# Designing a nanobody against a Clostridium DUF6877 family protein

The target is a DUF6877 family protein from Clostridium, or possibly one domain of it.

Target sequence: MNKQEKIIQIENIDDLINYSDRVPTVILQDVEKRIGDYLAMGGSYNDPYLKQQFRFINNYFKRYGITEK

Starting nanobody, numbered sequentially along the chain: QVQLQESGGGTVQPGGSLKLSCSAAPEISRRYFMMGWFRQAPGQEREFVAGITKRGGNTYYADSVKGRFTISRDNAMNAVYLQMNSVKAEDTAVYYCAAIGLLGSSSDSDLVFYWGQGTQVTVSS

In silico complex, binder last:
């Protein structure tokens, strides 16, 4: 049966949990640091900046054609 | 139903110490990448206090608490702790445990944090 191959897109915590094993550790650590540093310097937890940090993971998936199984 | 449960709040004198605890329900324990503490005083927004990553145990602190508060964790029990030392009147707030993440919804940047119900810390002489 043909399954459509779509590039993995991290949009929420559940996606991150489900696909984190597909992400190099160095990328995960960088995203976590960006989020932690932003919050630590007084950044708002409602700021779109936090959502934008998932783009580094999604860019990795897109650049290397990483798909759902 | 309660996904994160705080304990340890109470009244403490200026300069004193208090330790807060938060335990994650099993359904949360694998869903977070960072846990931490926020606090909210009346009439203010919740502000970040401290966070610790699940991977690697890296810690982050708001400038207002650096050197006074220490966050730690127990991954075996899915718990985080906030040791509050040298407390000041300005530390008076409701402290919320949070499991931190980003909601990736297509339209808005509203974040889904898993929040506890809050525990009151009052610094008073």
């Amino acid at each position: 049966m043909n399954k459509q191959e779509k590039i993995i897109q991290i949009e929420n915590i559940d996606d991150l949990i489900n696909y984190s094993d597909r992400v190099p550790t160095v990328i995960l650590q960088d995203v976590e640091k960006r989020i932690g540093d932003y919050l630590a310097m007084g950044g708002s937890y409602n700021d779109p900046y936090l959502k934008q940090q998932f783009r580094f993971i999604n860019n990795y998936f897109k650049r290397y054609g990483i798909t759902e199984k | 139903q309660v996904q994160l449960q705080e304990s340890g709040g109470g009244t403490v004198q200026p300069g004193g110490s208090l330790k807060l605890s938060c335990s994650a329900a099993p359904e949360i324990s694998r869903r977070y990448f960072m846990m931490g503490w926020f606090r909210q005083a009346p009439g203010q927004e919740r502000e970040f206090v401290a966070g610790i990553t699940k991977r690697g145990g890296n810690t982050y602190y708001a400038d207002s608490v650096k050197g006074r508060f220490t966050i730690s964790r127990d991954n075996a029990m899915n718990a985080v702790y906030l040791q509050m030392n040298s407390v000041k009147a300005e530390d008076t707030a409701v402290y919320y445990c949070a499991a931190i993440g980003l909601l990736g919804s297509s339209s808005d940047s509203d974040l889904v944090f898993y929040w506890g119900q809050g525990t009151q810390v009052t610094v008073s002489s």

All structures here were computed rather than measured, so every effect on binding is a prediction.

## CDR2 and CDR1

Round 1 changed the binder's Arg55 to Asn, in CDR2. The starting design, which served as the parent sequence, had no reliable position on the target, so Arg55 had no identifiable partner. Once Asn was introduced, the predicted interaction stayed about the same. A short, neutral amide left the placement just as uncertain as the long, charged side chain had, and the parent was kept.

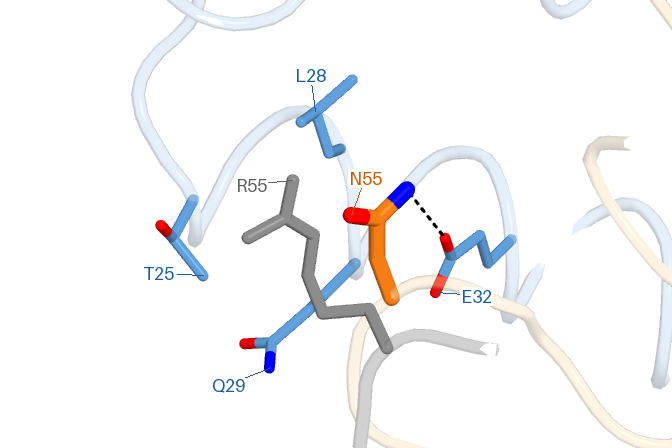
Binder Arg55 to Asn near target Thr25, Leu28, Gln29 and Glu32, with the old side chain in gray, the new one in orange and target residues in blue. Dashes in these pictures mark polar contacts in a single prediction; the text follows the consensus of the predictions, so the two can differ.

Round 2 changed Phe33 to Pro in CDR1, where the contacts were likewise unknown. The variant showed poorer predicted binding and was dropped. It too lacked a dependable pose. Proline removes a broad aromatic surface and constrains the backbone, and either might have been costly.

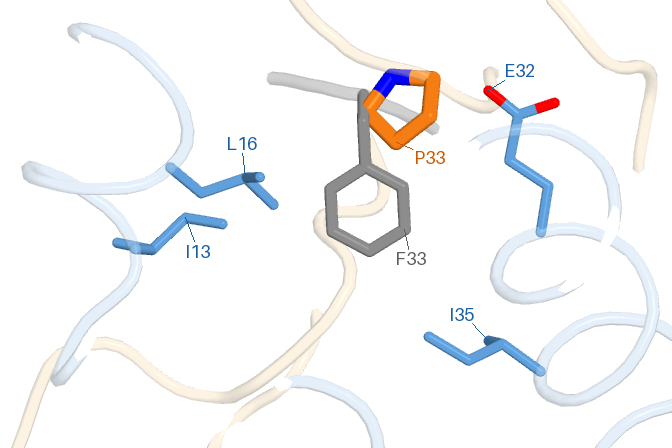
Binder Phe33 to Pro, with target Ile13, Leu16, Glu32 and Ile35.

In round 3 the change was Arg31 to Ile, at another CDR1 position without assignable contacts. The modelled hold on the target was neither tighter nor looser. Trading a positive charge for a branched hydrocarbon did not settle the nanobody anywhere, and Arg31 stayed.

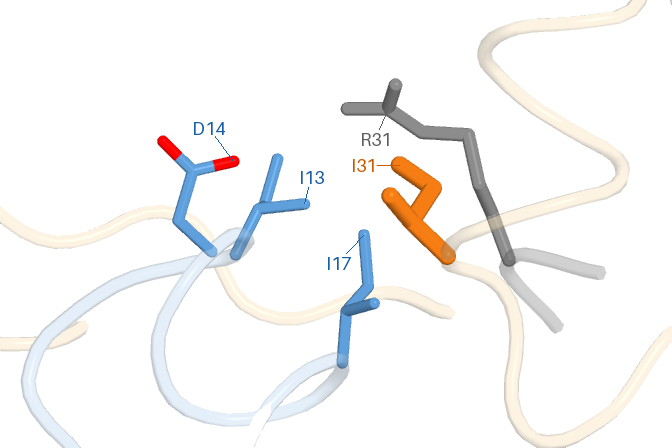
Binder Arg31 to Ile, with target Ile13, Asp14 and Ile17.

Round 4 tried Arg31 to Met on the same parent. With methionine in place, the computed interaction was essentially unaltered and the pose still unresolved, so the parent stood. Neither a stiff nor a flexible hydrophobic side chain here seemed enough to anchor the binder.

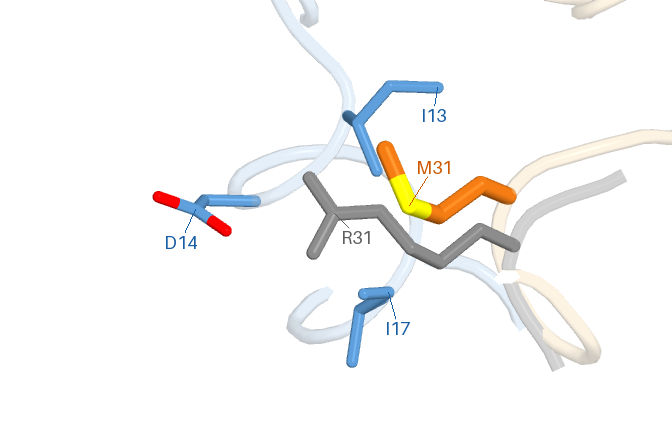
Binder Arg31 to Met, with target Ile13, Asp14 and Ile17.

## CDR3 and the edge of CDR2

Round 5 changed Leu102 to Arg in CDR3, where the leucine's partners could not be identified. This variant was predicted to bind more poorly and was discarded. No trustworthy pose emerged, though the result would fit a position that prefers a nonpolar side chain to a charged one.

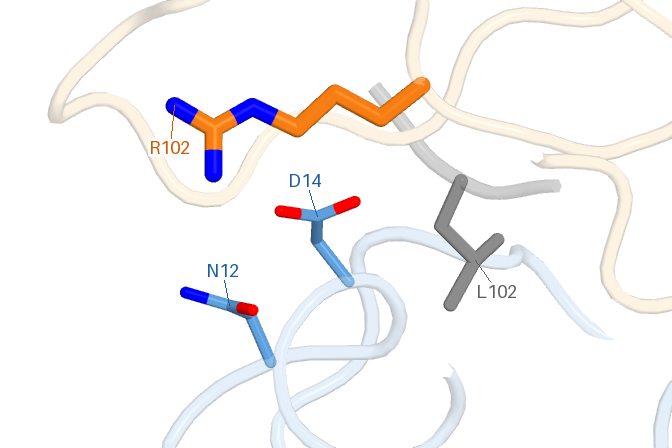
Binder Leu102 to Arg, with target Asn12 and Asp14 and the old binder superimposed on the new pose.

Round 6 made a gentler change to the same unplaced residue, Leu102 to Ile. The expected grip on the target hardly moved, and Leu102 was retained. Contacts remained undefined, but isoleucine preserves leucine's size and hydrophobicity, which may be why it was tolerated where arginine was not.

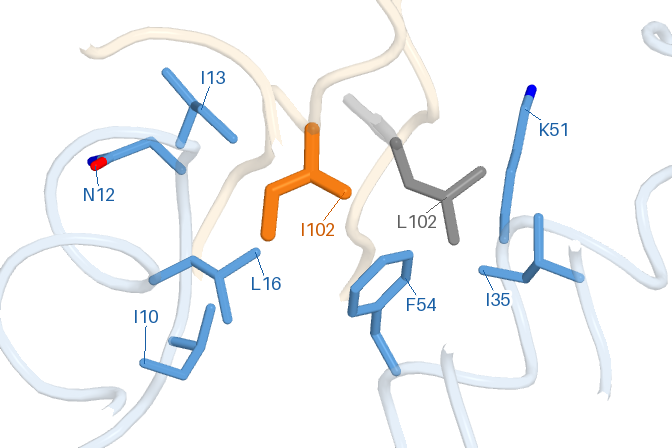
Binder Leu102 to Ile, with target Ile10, Asn12, Ile13, Leu16, Ile35, Lys51 and Phe54.

Round 7 changed Gly104 to Thr, further along CDR3 and also without known contacts. After the substitution, the predicted interaction persisted much as before, and the parent was kept. A branched side chain limits the backbone freedom that glycine allows, but here it brought no clear pose.

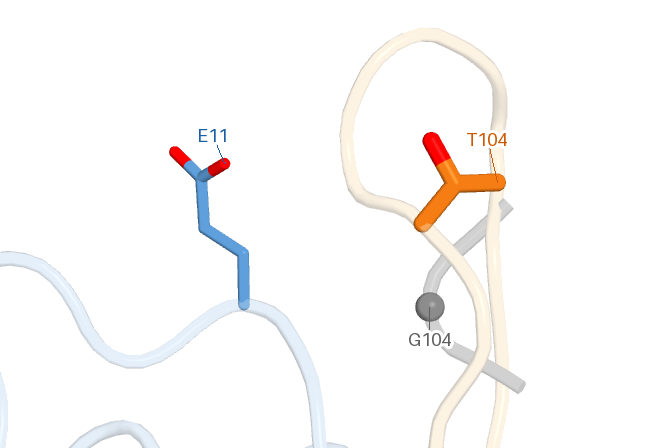
Binder Gly104 to Thr, with target Glu11 and the old binder superimposed on the new pose.

Round 8 changed Tyr60 to Leu at the edge of CDR2, where no partner had been established. The Leu60 variant showed weaker modelled binding and was set aside. The loss of the ring or its hydroxyl may have mattered, although with both poses uncertain no specific contact could be blamed.

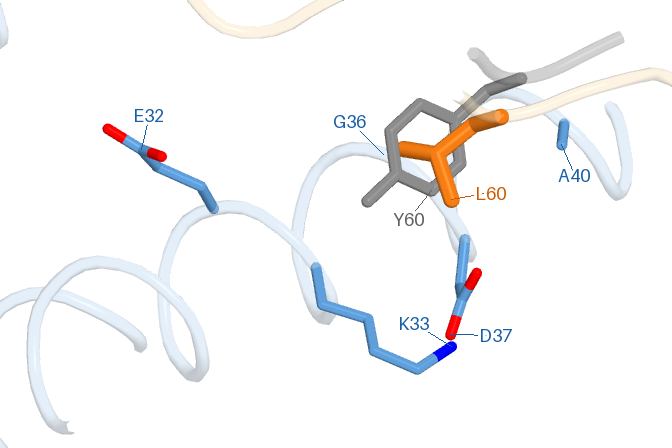
Binder Tyr60 to Leu, with target Glu32, Lys33, Gly36, Asp37 and Ala40.

Round 9 returned to the unplaced glycine with Gly104 to Asn. The computed hold was about equal to the parent's, and the change was not adopted. Asparagine tolerates some of the unusual backbone angles open to glycine, yet it settled the pose no better than threonine had.

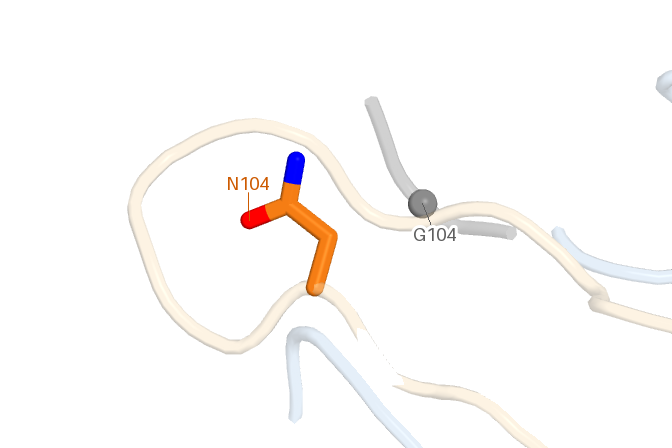
Binder Gly104 to Asn, with the old binder superimposed on the new pose and no target residue near enough to draw.

Round 10 changed Gly101 to Ser, at another CDR3 glycine with no definable contacts. Once serine was introduced, the predicted interaction strengthened greatly, and this became the parent sequence. The nanobody now had a credible position, in which Ser101 just grazed target Ile13. So light a touch does not explain so large a gain. Serine may instead have narrowed the loop's range of shapes toward one that suited the target.

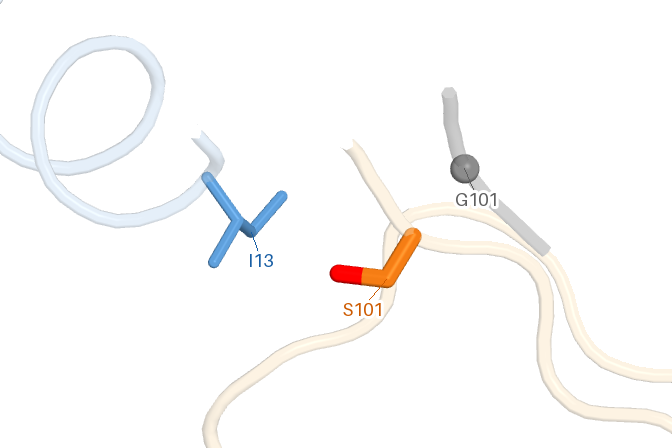
Binder Gly101 to Ser, with target Ile13.

## Around target Glu11, Ile13 and the helical face

Round 11 changed Ser106 to Val in CDR3. In the new parent, Ser106 brushed target Gln9 and Glu11. The variant showed poorer predicted binding and was not carried forward. Val106 kept a faint contact with Glu11 but lost Gln9. A small hydroxyl plausibly suited these polar neighbors better than a branched, nonpolar group.

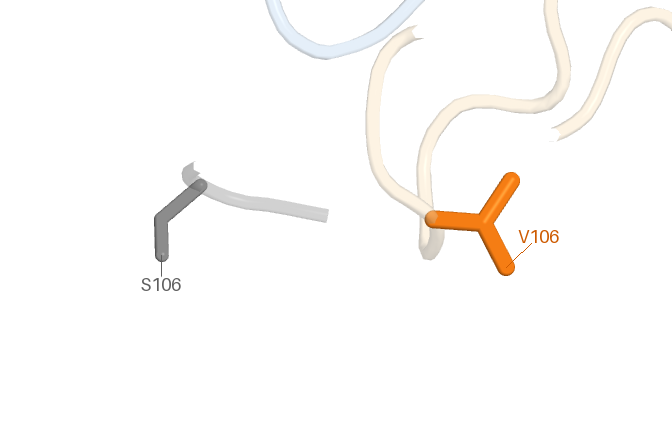
Binder Ser106 to Val, with the old binder superimposed on the new pose and no target residue within drawing range.

In round 12 the change was Tyr32 to Phe, at a CDR1 residue that made only glancing contact with target Ile13. The modelled hold became far looser, so Tyr32 stayed. The variant could no longer be placed reliably, although only a hydroxyl had been removed. The target contact does not account for that, and the hydroxyl may have helped organize the binder's own loops.

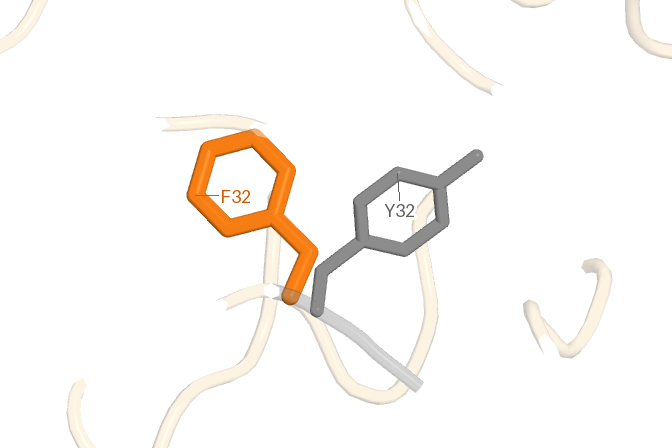
Binder Tyr32 to Phe, with no target residue close enough to appear.

Round 13 changed Phe33 to Arg. The binder's phenylalanine now rested against target Ile35 and Phe54, both on helices. With arginine there, the predicted interaction weakened sharply, and the change was rejected. The defined pose disappeared as well. A charged guanidinium group is expensive to bury and was probably a poor substitute for a ring on this hydrophobic surface.

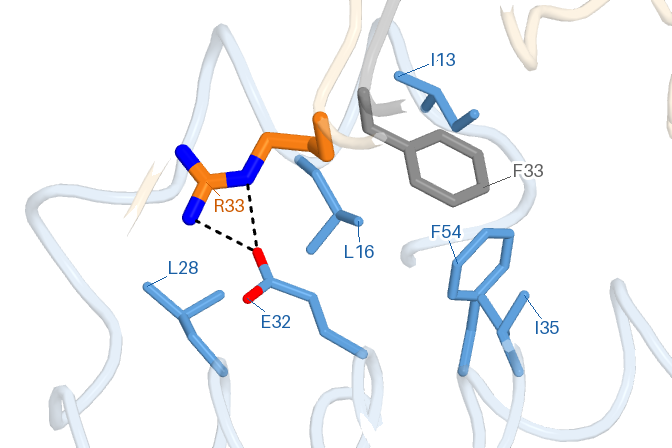
Binder Phe33 to Arg, with target Ile13, Leu16, Leu28, Glu32, Ile35 and Phe54.

Round 14 changed Ser101 to Lys, replacing the serine that skimmed target Ile13. The Lys101 variant showed much poorer computed binding, and serine was kept. Its placement was uncertain. Taken with the glycine result, this suggested that the position benefits from a small side chain but cannot accommodate a long, charged one beside the nonpolar Ile13.

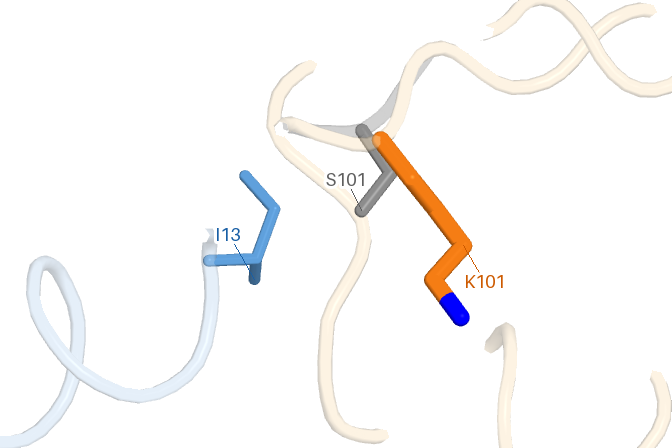
Binder Ser101 to Lys, with target Ile13.

Round 15 changed Ser105 to Asp, at a CDR3 serine in marginal contact with target Glu11. The expected hold on the target was much looser, and the parent stood. No dependable pose remained. Repulsion between the new carboxylate and Glu11 is one possible cause, and a disturbance of the loop's shape is another.

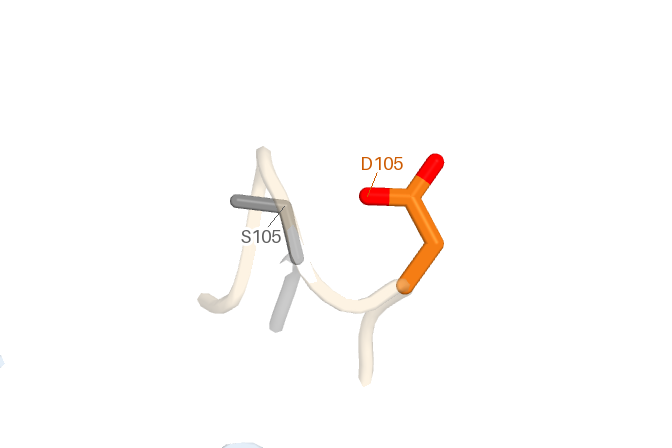
Binder Ser105 to Asp, with no target residue near enough to show.

Round 16 tried Ser105 to Pro at the same spot beside Glu11. Once proline was introduced, the predicted interaction fell steeply, and this variant was also dropped. Again the binder lost its defined position. Proline is uncharged, so repulsion could not explain both results. More likely, this stretch of CDR3 relied on a local conformation that serine supported and both replacements upset.

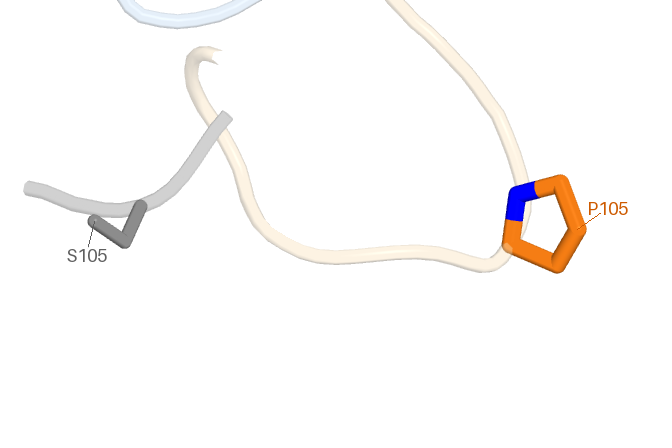
Binder Ser105 to Pro, with the variant superimposed on the earlier design's pose and no target residue within drawing range.

## CDR1 and CDR2 against the target helices

Round 17 changed Phe33 to Lys, replacing the ring that lay on target Ile35 and Phe54. The variant showed far weaker modelled binding and was discarded. It had no reliable pose. Like arginine, lysine offers a flexible chain with a charged tip, which probably could not replace a flat, nonpolar face.

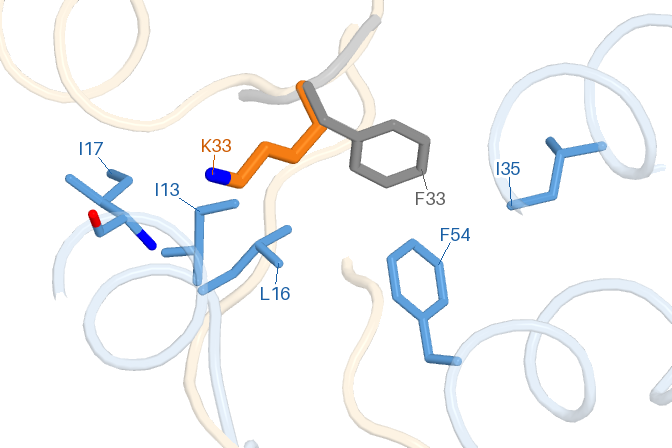
Binder Phe33 to Lys, with the variant superimposed on the earlier design's pose and target Ile13, Leu16, Ile17, Ile35 and Phe54 drawn.

Round 18 changed the binder's Lys54 to Arg in CDR2. The lysine had made no consistent contact with the target. The predicted hold became far tighter, and this variant, still carrying Ser101, became the parent sequence. Arg54 lay against target Ile17, while over in CDR3 the binder's Leu102 gained packing against target Leu16. Both lysine and arginine are positive, so the benefit probably came from shape. Arginine reaches further and ends in a flat group that can lie on a hydrophobic side chain, and it may have helped seat the whole binder more snugly.

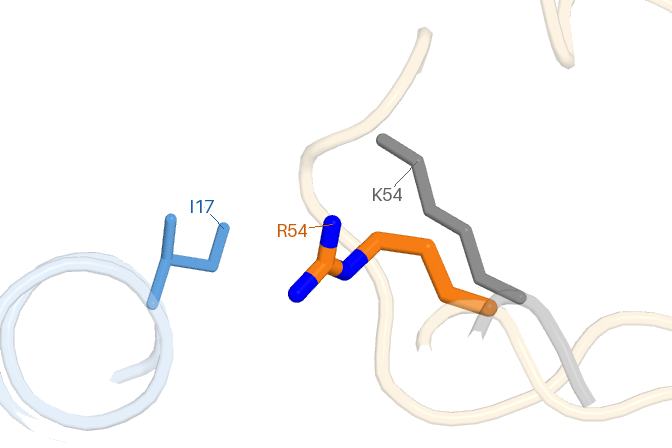
Binder Lys54 to Arg, with target Ile17.

Round 19 changed Phe33 to Met. In this parent, the ring nestled against target Val31, Glu32, Ile35 and Phe54. With methionine introduced, the computed interaction weakened greatly, so Phe33 was retained. The pose became uncertain even though methionine is nonpolar. Since proline, arginine and lysine had also fared worse, the position seemed to need the breadth and rigidity of an aromatic ring, beyond simple hydrophobicity.

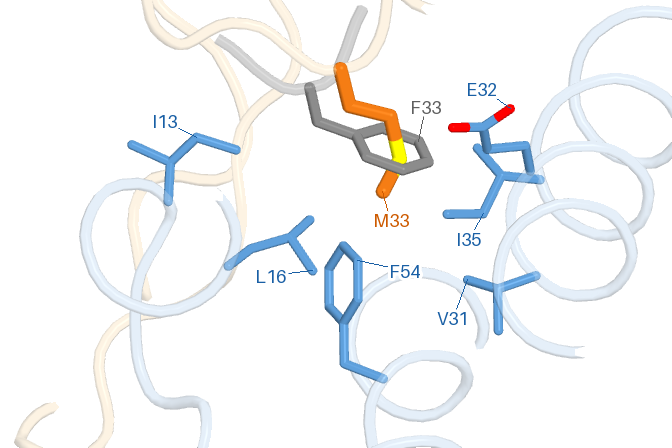
Binder Phe33 to Met, with target Ile13, Leu16, Val31, Glu32, Ile35 and Phe54.

## The interface as a whole

The best design was the round 18 variant, carrying Gly101 to Ser and Lys54 to Arg. It was predicted to bind far better than the starting nanobody, and its interface was modelled with confidence.

Final sequence: QVQLQESGGGTVQPGGSLKLSCSAAPEISRRYFMMGWFRQAPGQEREFVAGITRRGGNTYYADSVKGRFTISRDNAMNAVYLQMNSVKAEDTAVYYCAAISLLGSSSDSDLVFYWGQGTQVTVSS

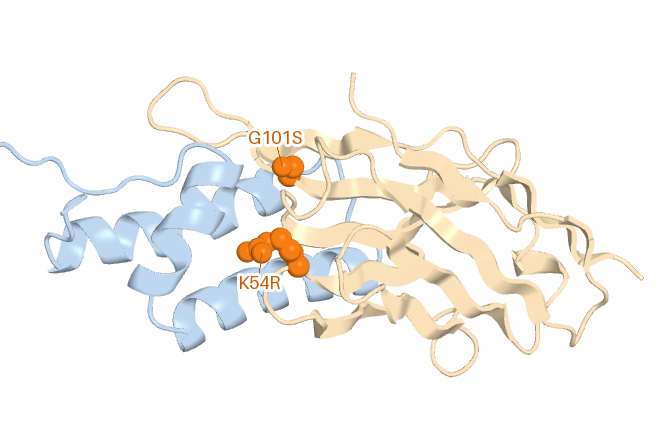
The whole final complex, with the target in pale blue, the binder in pale orange and the side chains that differ from the start as orange spheres.

## What the target wants from a binder

The predictions favored hydrophobic cover for the target's helical face. Binder Phe33 lay on target Val31, Glu32, Ile35 and Phe54, and binder Leu102 on target Asn12, Ile13, Leu16 and Phe54. These positions appeared to need an aromatic ring and a bulky aliphatic side chain, respectively. Untested binder residues extended the cover: Leu111 met target Leu50 and Phe54, Phe48 met target Leu39 and Ala40, and Phe38, Phe113 and Trp115 gathered around target Tyr45.

Around this core, the model favored arginine at binder position 54, against target Ile17, and tyrosine at 60, against target Lys33 and Gly36. Salt bridges joined binder Arg31 to target Asp14, binder Arg55 to target Glu32, and binder Asp110 to target Lys51. Their value remained uncertain, since replacing Arg31 or Arg55 had made little difference before the pose settled, and Asp110 was never varied.

CDR3 also formed hydrogen bonds to the target's backbone, from binder Leu102 to target Ile13, Gly104 to Glu11, and Ser109 to Ile10. That may be why the loop was so sensitive, with serine preferred at 101, 105 and 106 despite their light contacts. Tyr32 likewise appeared to need its hydroxyl.

The predictions argued against giving up the ring at 33 or 60, placing a long positive side chain at 101 or 102, and putting aspartate or proline at 105 or valine at 106. They favored a design that keeps its hydrophobic core, supports CDR3 with small polar residues and reaches target Ile17 from CDR2.